Fitting a helical minibinder to Streptomyces GrpE

How can a small protein grip a long surface where exposed hydrocarbon lies beside charged groups? The nucleotide exchange factor GrpE from Streptomyces poses this problem, with helices rich in leucine, valine and aromatic residues, flanked by aspartates and arginines. A partner must cover nonpolar patches without stranding polar groups away from water.

Target sequence: MSDPTARLVYEHARDLTARDAAHRALTERLLLRCADVLDSFDRLLADGAAYDAATYRRSVALIAGQLEAVLAEEGLERIGLPGERAEPATHHVTETRAAPPGTGAGEVLETVQRGYRYRGDVLRAARVVVAVDGETEQGTERE

Starting binder, 64 residues in two helices: NLEGLSPEEKEKVLMREYGQAVANLADEFKDERQAVVNTEKDFRKGLRKIKRLFEKFVRKLAAL

Folding the sequences together gives this model.
């Protein structure tokens, strides 16, 4: 007797036996945590609660948050979230905009592509839109 | 292919692949978060679509 969730996890865990121990352990931990996320999908699909846009968006955010927490627990950290200070080593600025009220120059306004850091090492820089103190005409070419 | 890499290097390559897959999935979730949901059919369709995207991600994870 297998449900789709258990079968998916079980079959892939069995396929990992030919890989080295460190690789197998990491992947198995991640797959088992993904089973929890699949269970959340099943609970949301079974729930007879309100069917409106706000509930839908909250449900999607819940699932996304669970997934991100799984990877964060393994030491994979996101770079390029709104509100971060952009740094040359970790952020690639694709666009600048005038800072809205309540935001500082150098602050990330929008994530174009997330970056990732694993246990201190930058695996991929983020691509972001960054706030500036009003566009200046310092004669800088630009575009 | 991870052949010839130290265990630490293998783990780093794998986490980069996992991170990229998560980023791609998050982009697809963002599109679905903006879906218009007025009926139970719309709600279920949206969640099932996202579940299928996540299952695709899980299969990619298992193949790494």
């Amino acid at each position: 007797m297998s449900d789709p969730t258990a079968r998916l996890v079980y079959e892939h865990a069995r396929d990992l036996t030919a890989r080295d121990a460190a690789h197998r352990a990491l992947t198995e931990r991640l797959l088992l945590r993904c089973a929890d996320v699949l269970d959340s999908f099943d609970r949301l699909l079974a729930d007879g609660a309100a069917y409106d846009a706000a509930t839908y968006r909250r449900s999607v955010a819940l699932i996304a948050g669970q997934l991100e927490a799984v990877l964060a627990e393994e030491g994979l950290e996101r770079i390029g979230l709104p509100g971060e200070r952009a740094e040359p080593a970790t952020h690639h600025v694709t666009e600048t905009r005038a800072a809205p009220p309540g935001t500082g120059a150098g602050e990330v306004l929008e994530t174009v592509q997330r970056g990732y850091r694993y246990r201190g090492d930058v695996l991929r820089a983020a691509r972001v839109v960054v706030a500036v103190d009003g566009e200046t005409e310092q004669g800088t070419e630009r575009e | 292919n991870l052949e010839g890499l130290s265990p630490e290097e293998k783990e780093k390559v794998l986490m980069r692949e996992y991170g990229q897959a998560v980023a791609n999935l998050a982009d697809e979730f963002k599109d679905e978060r903006q879906a218009v949901v007025n009926t139970e059919k719309d709600f279920r369709k949206g969640l099932r679509k996202i579940k299928r995207l996540f299952e695709k991600f899980v299969r990619k994870l298992a193949a790494l």

Nothing here is measured: the structures are predicted, and each mutation's effect is inferred from how the prediction model rates the interface. Mutations always refer to the binder. Each variant is made from, and compared with, the best design so far, called the working design.

Problem. Binder Asn38, late in the first helix, only grazes target Tyr51. What does N38D do?

Solution. The variant ranks better and becomes the working design. Asp38 has no steady target contact, so the benefit is probably indirect. Nearby, binder Val36 now meets target Tyr56, Val37 meets target Arg57 and Phe43 meets target Asp52, suggesting that this end of the binder settles differently.

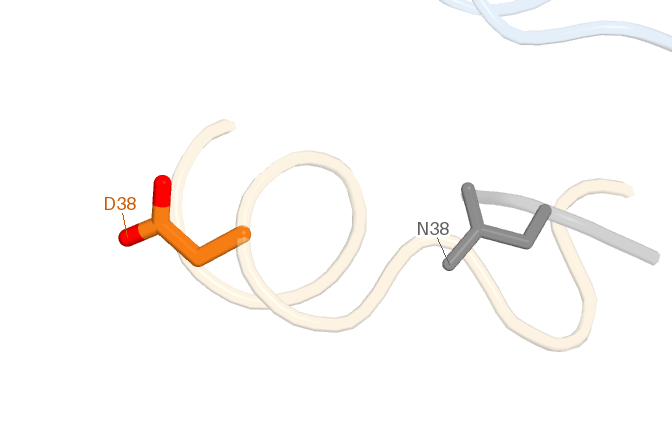
N38D, with the old binder laid onto the new pose, has no target residue close enough to draw; close-ups show old side chains gray, new ones orange and target residues blue. Only one of the repeated predictions is pictured each time, with dashes for its possible hydrogen bonds; the discussion ignores those that don't recur across predictions.

Problem. Binder Phe43, early in the second helix, rests against target Tyr51, Asp52, Ala53 and Tyr56. How does F43H fare?

Solution. It ranks far better and is carried forward. His43 keeps those neighbors and adds hydrogen bonds to the backbone of target Tyr51 and Ala53. Histidine probably suits this loop edge because its ring can both pack and pair with exposed backbone groups, whereas phenylalanine can only pack.

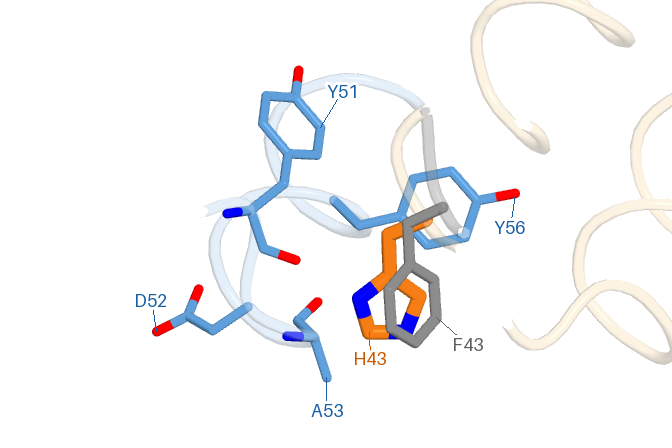
F43H with target Tyr51, Asp52, Ala53 and Tyr56.

Problem. Leu64 ends the binder and has no steady target contact in the working design. What follows from L64Q?

Solution. The result ranks far worse and is dropped. Gln64 finds no steady partner either, yet the pose shifts, and binder Met15 and Tyr18 lose target His23. Contacts at the mutated position do not explain the decline.

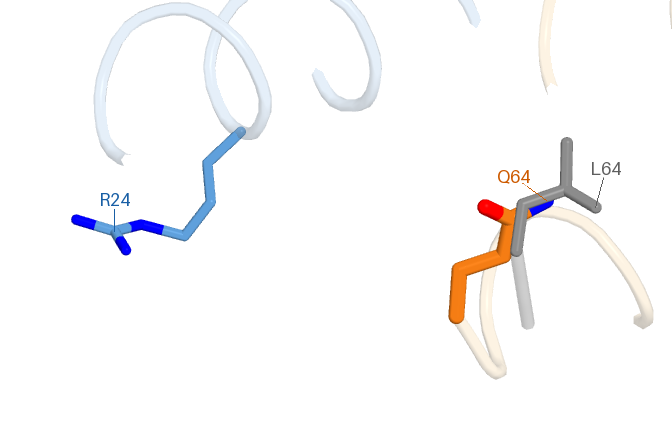
L64Q with target Arg24.

Problem. Near the end of the second helix, binder Leu61 lies against target Leu30 and Leu31. What is the effect of L61F?

Solution. The variant ranks far worse, so Leu61 stays. Phe61 touches the same leucines, but binder Met15 and Tyr18 lose target His23, and Tyr18 loses its hydrogen bond to the backbone of target Thr27. The rigid ring may disturb the neighboring helix's fit.

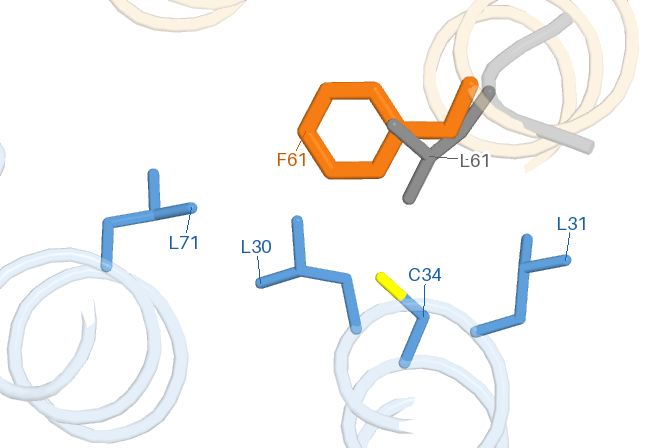
L61F with target Leu30, Leu31, Cys34 and Leu71.

Problem. Along the binder's second helix, Leu47 touches target Phe41, Leu44, Leu45 and Tyr51; Phe54 touches target Cys34, Val37, Leu38, Phe41 and Leu67; and Leu61 covers target Leu30 and Leu31. What happens with L47I+F54M+L61A?

Solution. This combination ranks far worse and is discarded. The model cannot place the binder reliably, leaving no new contacts to read. Reshaping and shrinking so much of the nonpolar face plausibly spoils its fit, though no single mutation can be blamed.

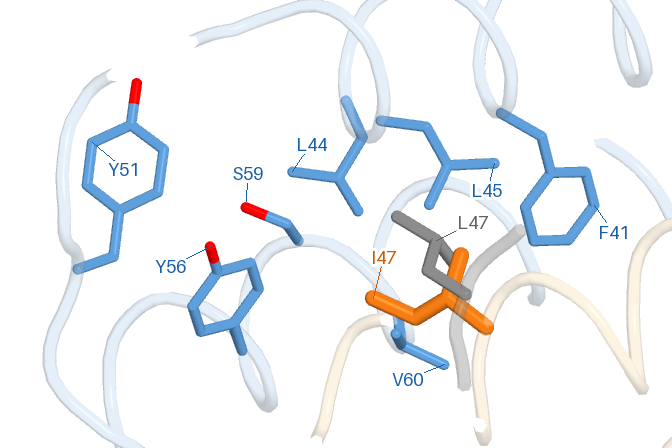
L47I with target Phe41, Leu44, Leu45, Tyr51, Tyr56, Ser59 and Val60.

Problem. Binder Ala23, in the first helix, sits against target Leu76 and Tyr116. His43 hydrogen-bonds to the target's loop, and Leu64 has no steady partner. Where does A23Y+H43A+L64Q rank?

Solution. It ranks worse, and the working design stands. In a shifted pose, Tyr23 reaches target Glu68, Leu71, Arg78, Arg114 and Tyr116, while Gln64 brushes target His23 and Thr27. Ala43 keeps only target Tyr56. Losing the histidine's bonds may contribute, but L64Q already hurts alone, so the effects cannot be separated.

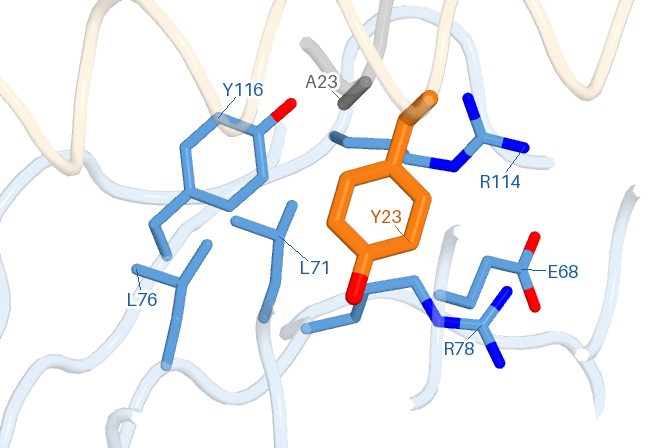
A23Y, with the old binder laid onto the new pose, beside target Glu68, Leu71, Leu76, Arg78, Arg114 and Tyr116.

Problem. Binder Arg48, in the second helix, leans on target Leu45. Does R48K change anything?

Solution. The ranking is essentially unchanged, and Arg48 stays. Lys48 also leans on target Leu45. The contact probably uses the hydrocarbon stem that both residues offer, with little role for the shape of the charged tip.

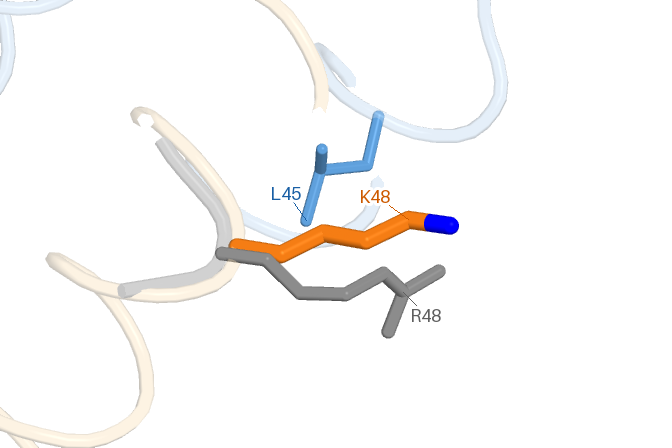
R48K with target Leu45.

Problem. Binder Arg59, late in the second helix, makes no lasting contact with the target. What about R59K?

Solution. The two rank about level, and the mutation is not kept. Lys59 also lacks a steady partner. Preserving the charge at a position outside the interface probably leaves little to change.

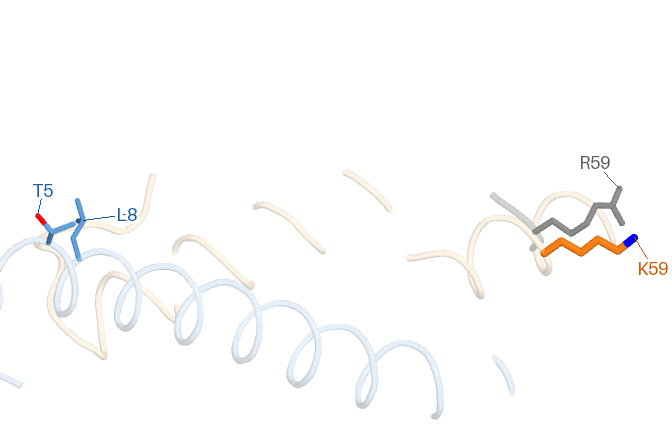
R59K with target Thr5 and Leu8.

Problem. In the binder's second helix, Lys51 lies across target Leu38 and Phe41 and forms a salt bridge with target Asp42. Glu55 grazes target Leu38, and Ala62 touches target Leu31. How does K51Y+E55Q+A62T compare?

Solution. It ranks far worse, with no dependable placement on the target, and is set aside. Tyrosine cannot replace lysine's positive charge, making the lost salt bridge a plausible cause, although the other mutations may contribute.

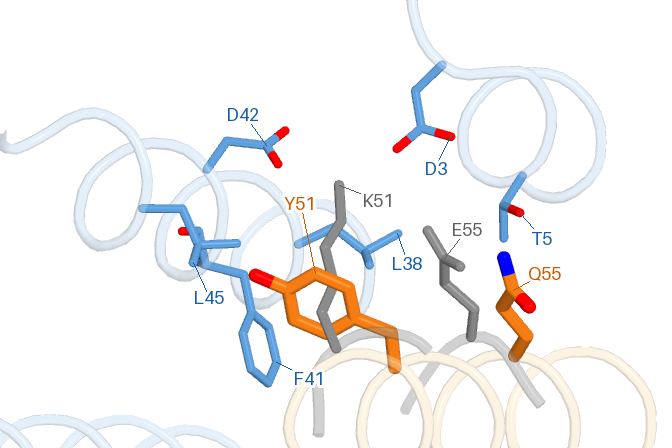
K51Y and E55Q, laid onto the earlier design's pose, with target Asp3, Thr5, Leu38, Phe41, Asp42 and Leu45.

Problem. In the binder's first helix, Glu11 has no steady partner, while Tyr18 touches target His23 and Leu26 and hydrogen-bonds to target Thr27. In the second, Arg48 meets target Leu45. What comes of E11G+Y18W+R48Y?

Solution. The variant ranks far worse and is not adopted. The pose moves, and Trp18 trades the tyrosine's partners for target Leu71. Gly11 skims target His23, and Tyr48 keeps target Leu45. Losing the bonds to Thr27 could matter, as could glycine's tendency to loosen a helix; neither is tested alone.

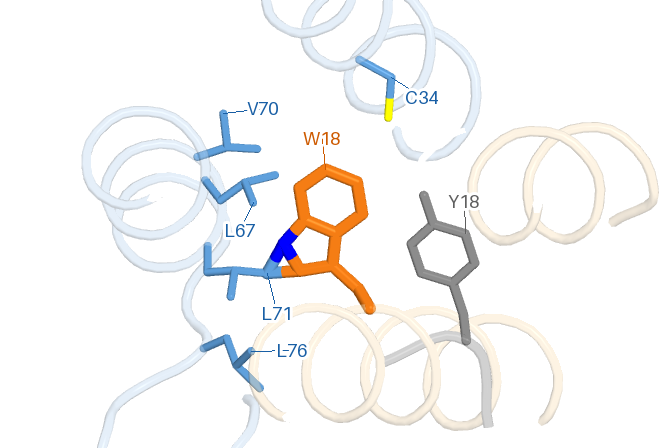
Y18W, with the old binder laid onto the new pose, beside target Cys34, Leu67, Val70, Leu71 and Leu76.

Problem. Binder Leu47 nestles among target Phe41, Leu44, Leu45 and Tyr51. What does L47F do there?

Solution. It ranks far worse, so leucine remains. Phe47 keeps those neighbors and also reaches target Tyr56, Ser59, Val60 and Ile63. However, the pose shifts, and the binder's first helix loses contacts with target His23 and Val122. The ring may fit only by displacing the binder, so touching more residues need not help.

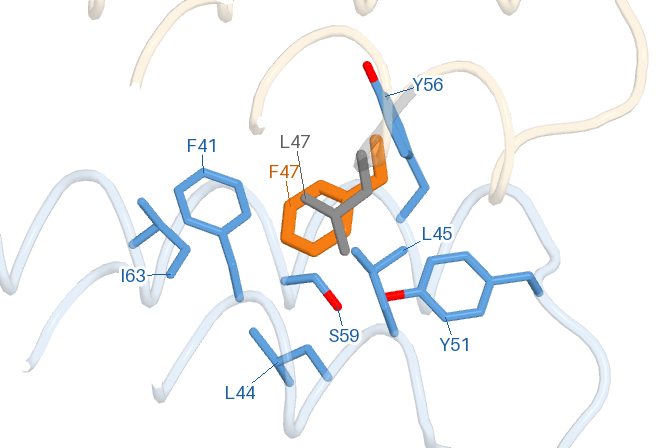
L47F with target Phe41, Leu44, Leu45, Tyr51, Tyr56, Ser59 and Ile63.

Problem. Binder Lys51 covers target Leu38 and Phe41 while pairing with target Asp42. How does K51L fare on its own?

Solution. The variant ranks far worse and is dropped, with no trustworthy pose to inspect. This isolates the importance of position 51. Both leucine and tyrosine offer nonpolar surface, but neither can pair with an aspartate by charge, which suggests that the lysine's positive tip is needed.

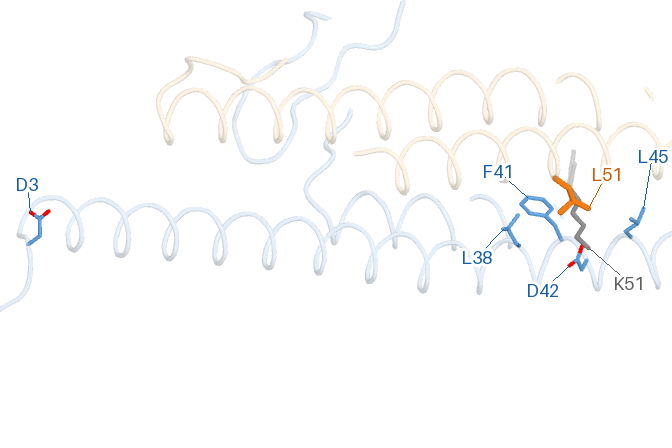
K51L with target Asp3, Leu38, Phe41, Asp42 and Leu45.

Problem. Binder Met15, in the first helix, touches target His23, Leu26, Tyr118 and Arg119. What is the effect of M15E?

Solution. The ranking hardly moves, and Met15 is retained. Glu15 gives up target His23 and Leu26, keeps Tyr118 and forms a salt bridge with Arg119. The new charge pair may roughly offset the lost packing.

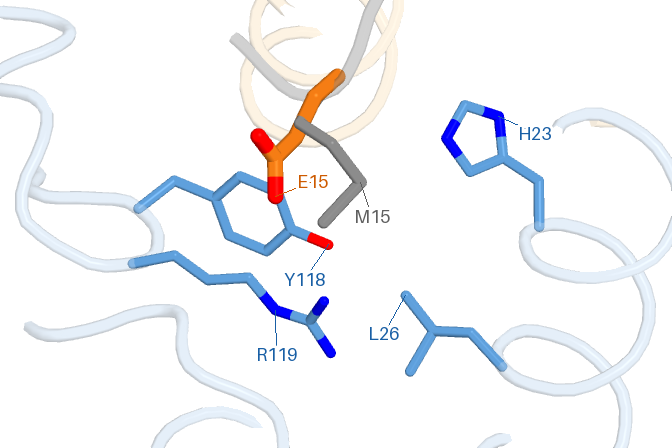
M15E with target His23, Leu26, Tyr118 and Arg119.

Problem. Binder Lys30, in the first helix, lies against the similarly charged target Arg114. Lys41, in the connecting loop, has no steady partner, and Val58, in the second helix, touches target Cys34. Where does K30L+K41P+V58L rank?

Solution. It ranks better and becomes the working design. Leu30 still touches target Arg114, now without the repulsion, and binder Asp31 gains a salt bridge to that arginine, though binder Arg33 also comes near it. Leu58 spans target Leu31, Cys34 and Leu38. Pro41 has no steady contact but may stiffen the loop. Any of these could help, and none can be credited separately.

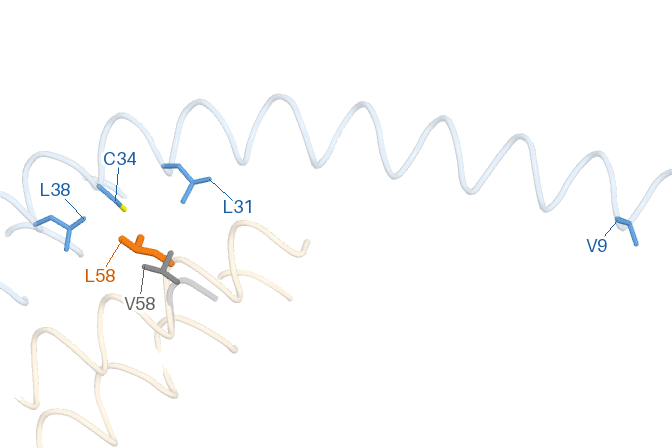
V58L with target Val9, Leu31, Cys34 and Leu38.

Problem. Binder Leu30 touches target Arg114, Phe54 fills the patch around target Cys34, Val37, Leu38, Phe41 and Leu67, and Leu61 covers target Leu30 and Leu31. What follows from L30I+F54W+L61I?

Solution. The variant ranks much the same and is not carried forward. Each replacement keeps its predecessor's partners. Ile30 adds target Leu67, and Trp54 hydrogen-bonds to the backbone of target Cys34. These sites seem to tolerate related side chains, although gains and losses could be cancelling.

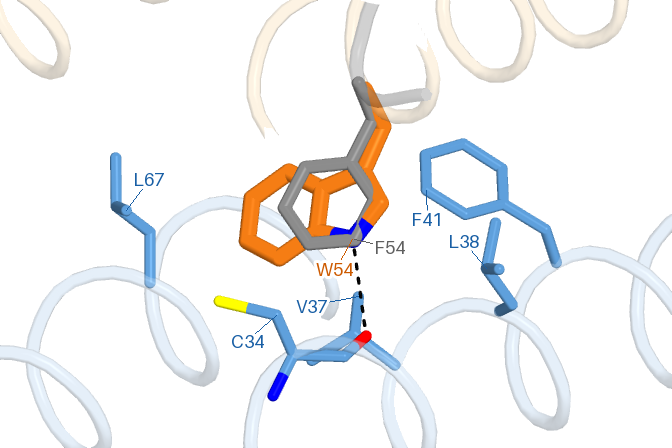
F54W with target Cys34, Val37, Leu38, Phe41 and Leu67.

Problem. Binder Leu2, near the chain's start, touches target Asp15. Asp31 pairs with target Arg114, and Phe57, in the second helix, rests on target Leu67. How does L2K+D31E+F57Y compare?

Solution. It ranks far worse, leaving the working design in place. Lys2 and Glu31 have no steady partners, and Tyr57 only brushes target Leu67 and Leu71. Glutamate may have the wrong reach for the salt bridge, and a hydroxyl may sit poorly among leucines, but their shares are unknown.

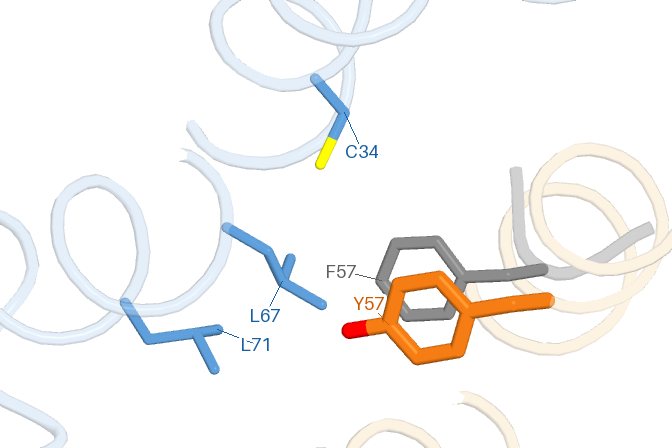
F57Y with target Cys34, Leu67 and Leu71.

The best design overall carries K30L+N38D+K41P+F43H+V58L. It ranks far better than the start, and its predicted interface is confident.

Final sequence: NLEGLSPEEKEKVLMREYGQAVANLADEFLDERQAVVDTEPDHRKGLRKIKRLFEKFLRKLAAL

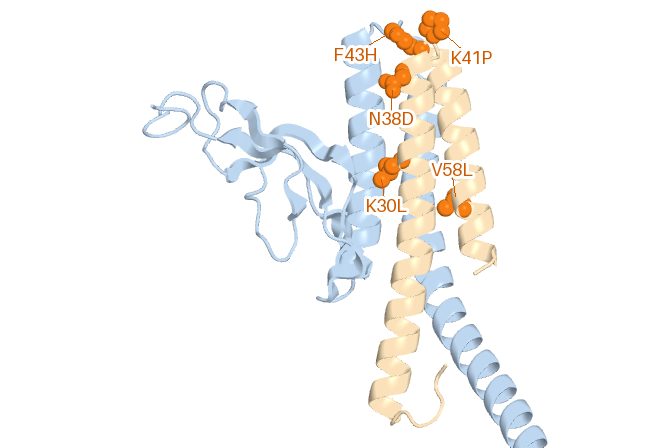
The final complex, with the target pale blue, the binder pale orange and side chains that differ from the start as orange spheres.

For this target, the predictions favor a nonpolar stripe along the binder's second helix, formed by Leu47, Ile50, Phe54, Phe57, Leu58 and Leu61. It covers the target's helical surface from Leu30 to Leu45, together with Val60 and Leu67. Positions 47 and 61 appear to want aliphatic side chains, while 54 accommodates a large aromatic one.

Polar partners flank that stripe. The clearest preferences are binder His43 beside the target's Tyr51 loop and binder Lys51 opposite target Asp42, along with Asp38, whose benefit seems indirect. With less direct support, the predictions favor binder Tyr18 against target Thr27, and a neutral residue at binder position 30 with aspartates at 27 and 31 near target Arg114. Binder positions 15, 48 and 59 show some latitude.

The predictions argue against phenylalanine at binder position 47 or 61, against removing the positive charge at 51, and against glutamine at 64, even though that terminal position has no steady contact with the target.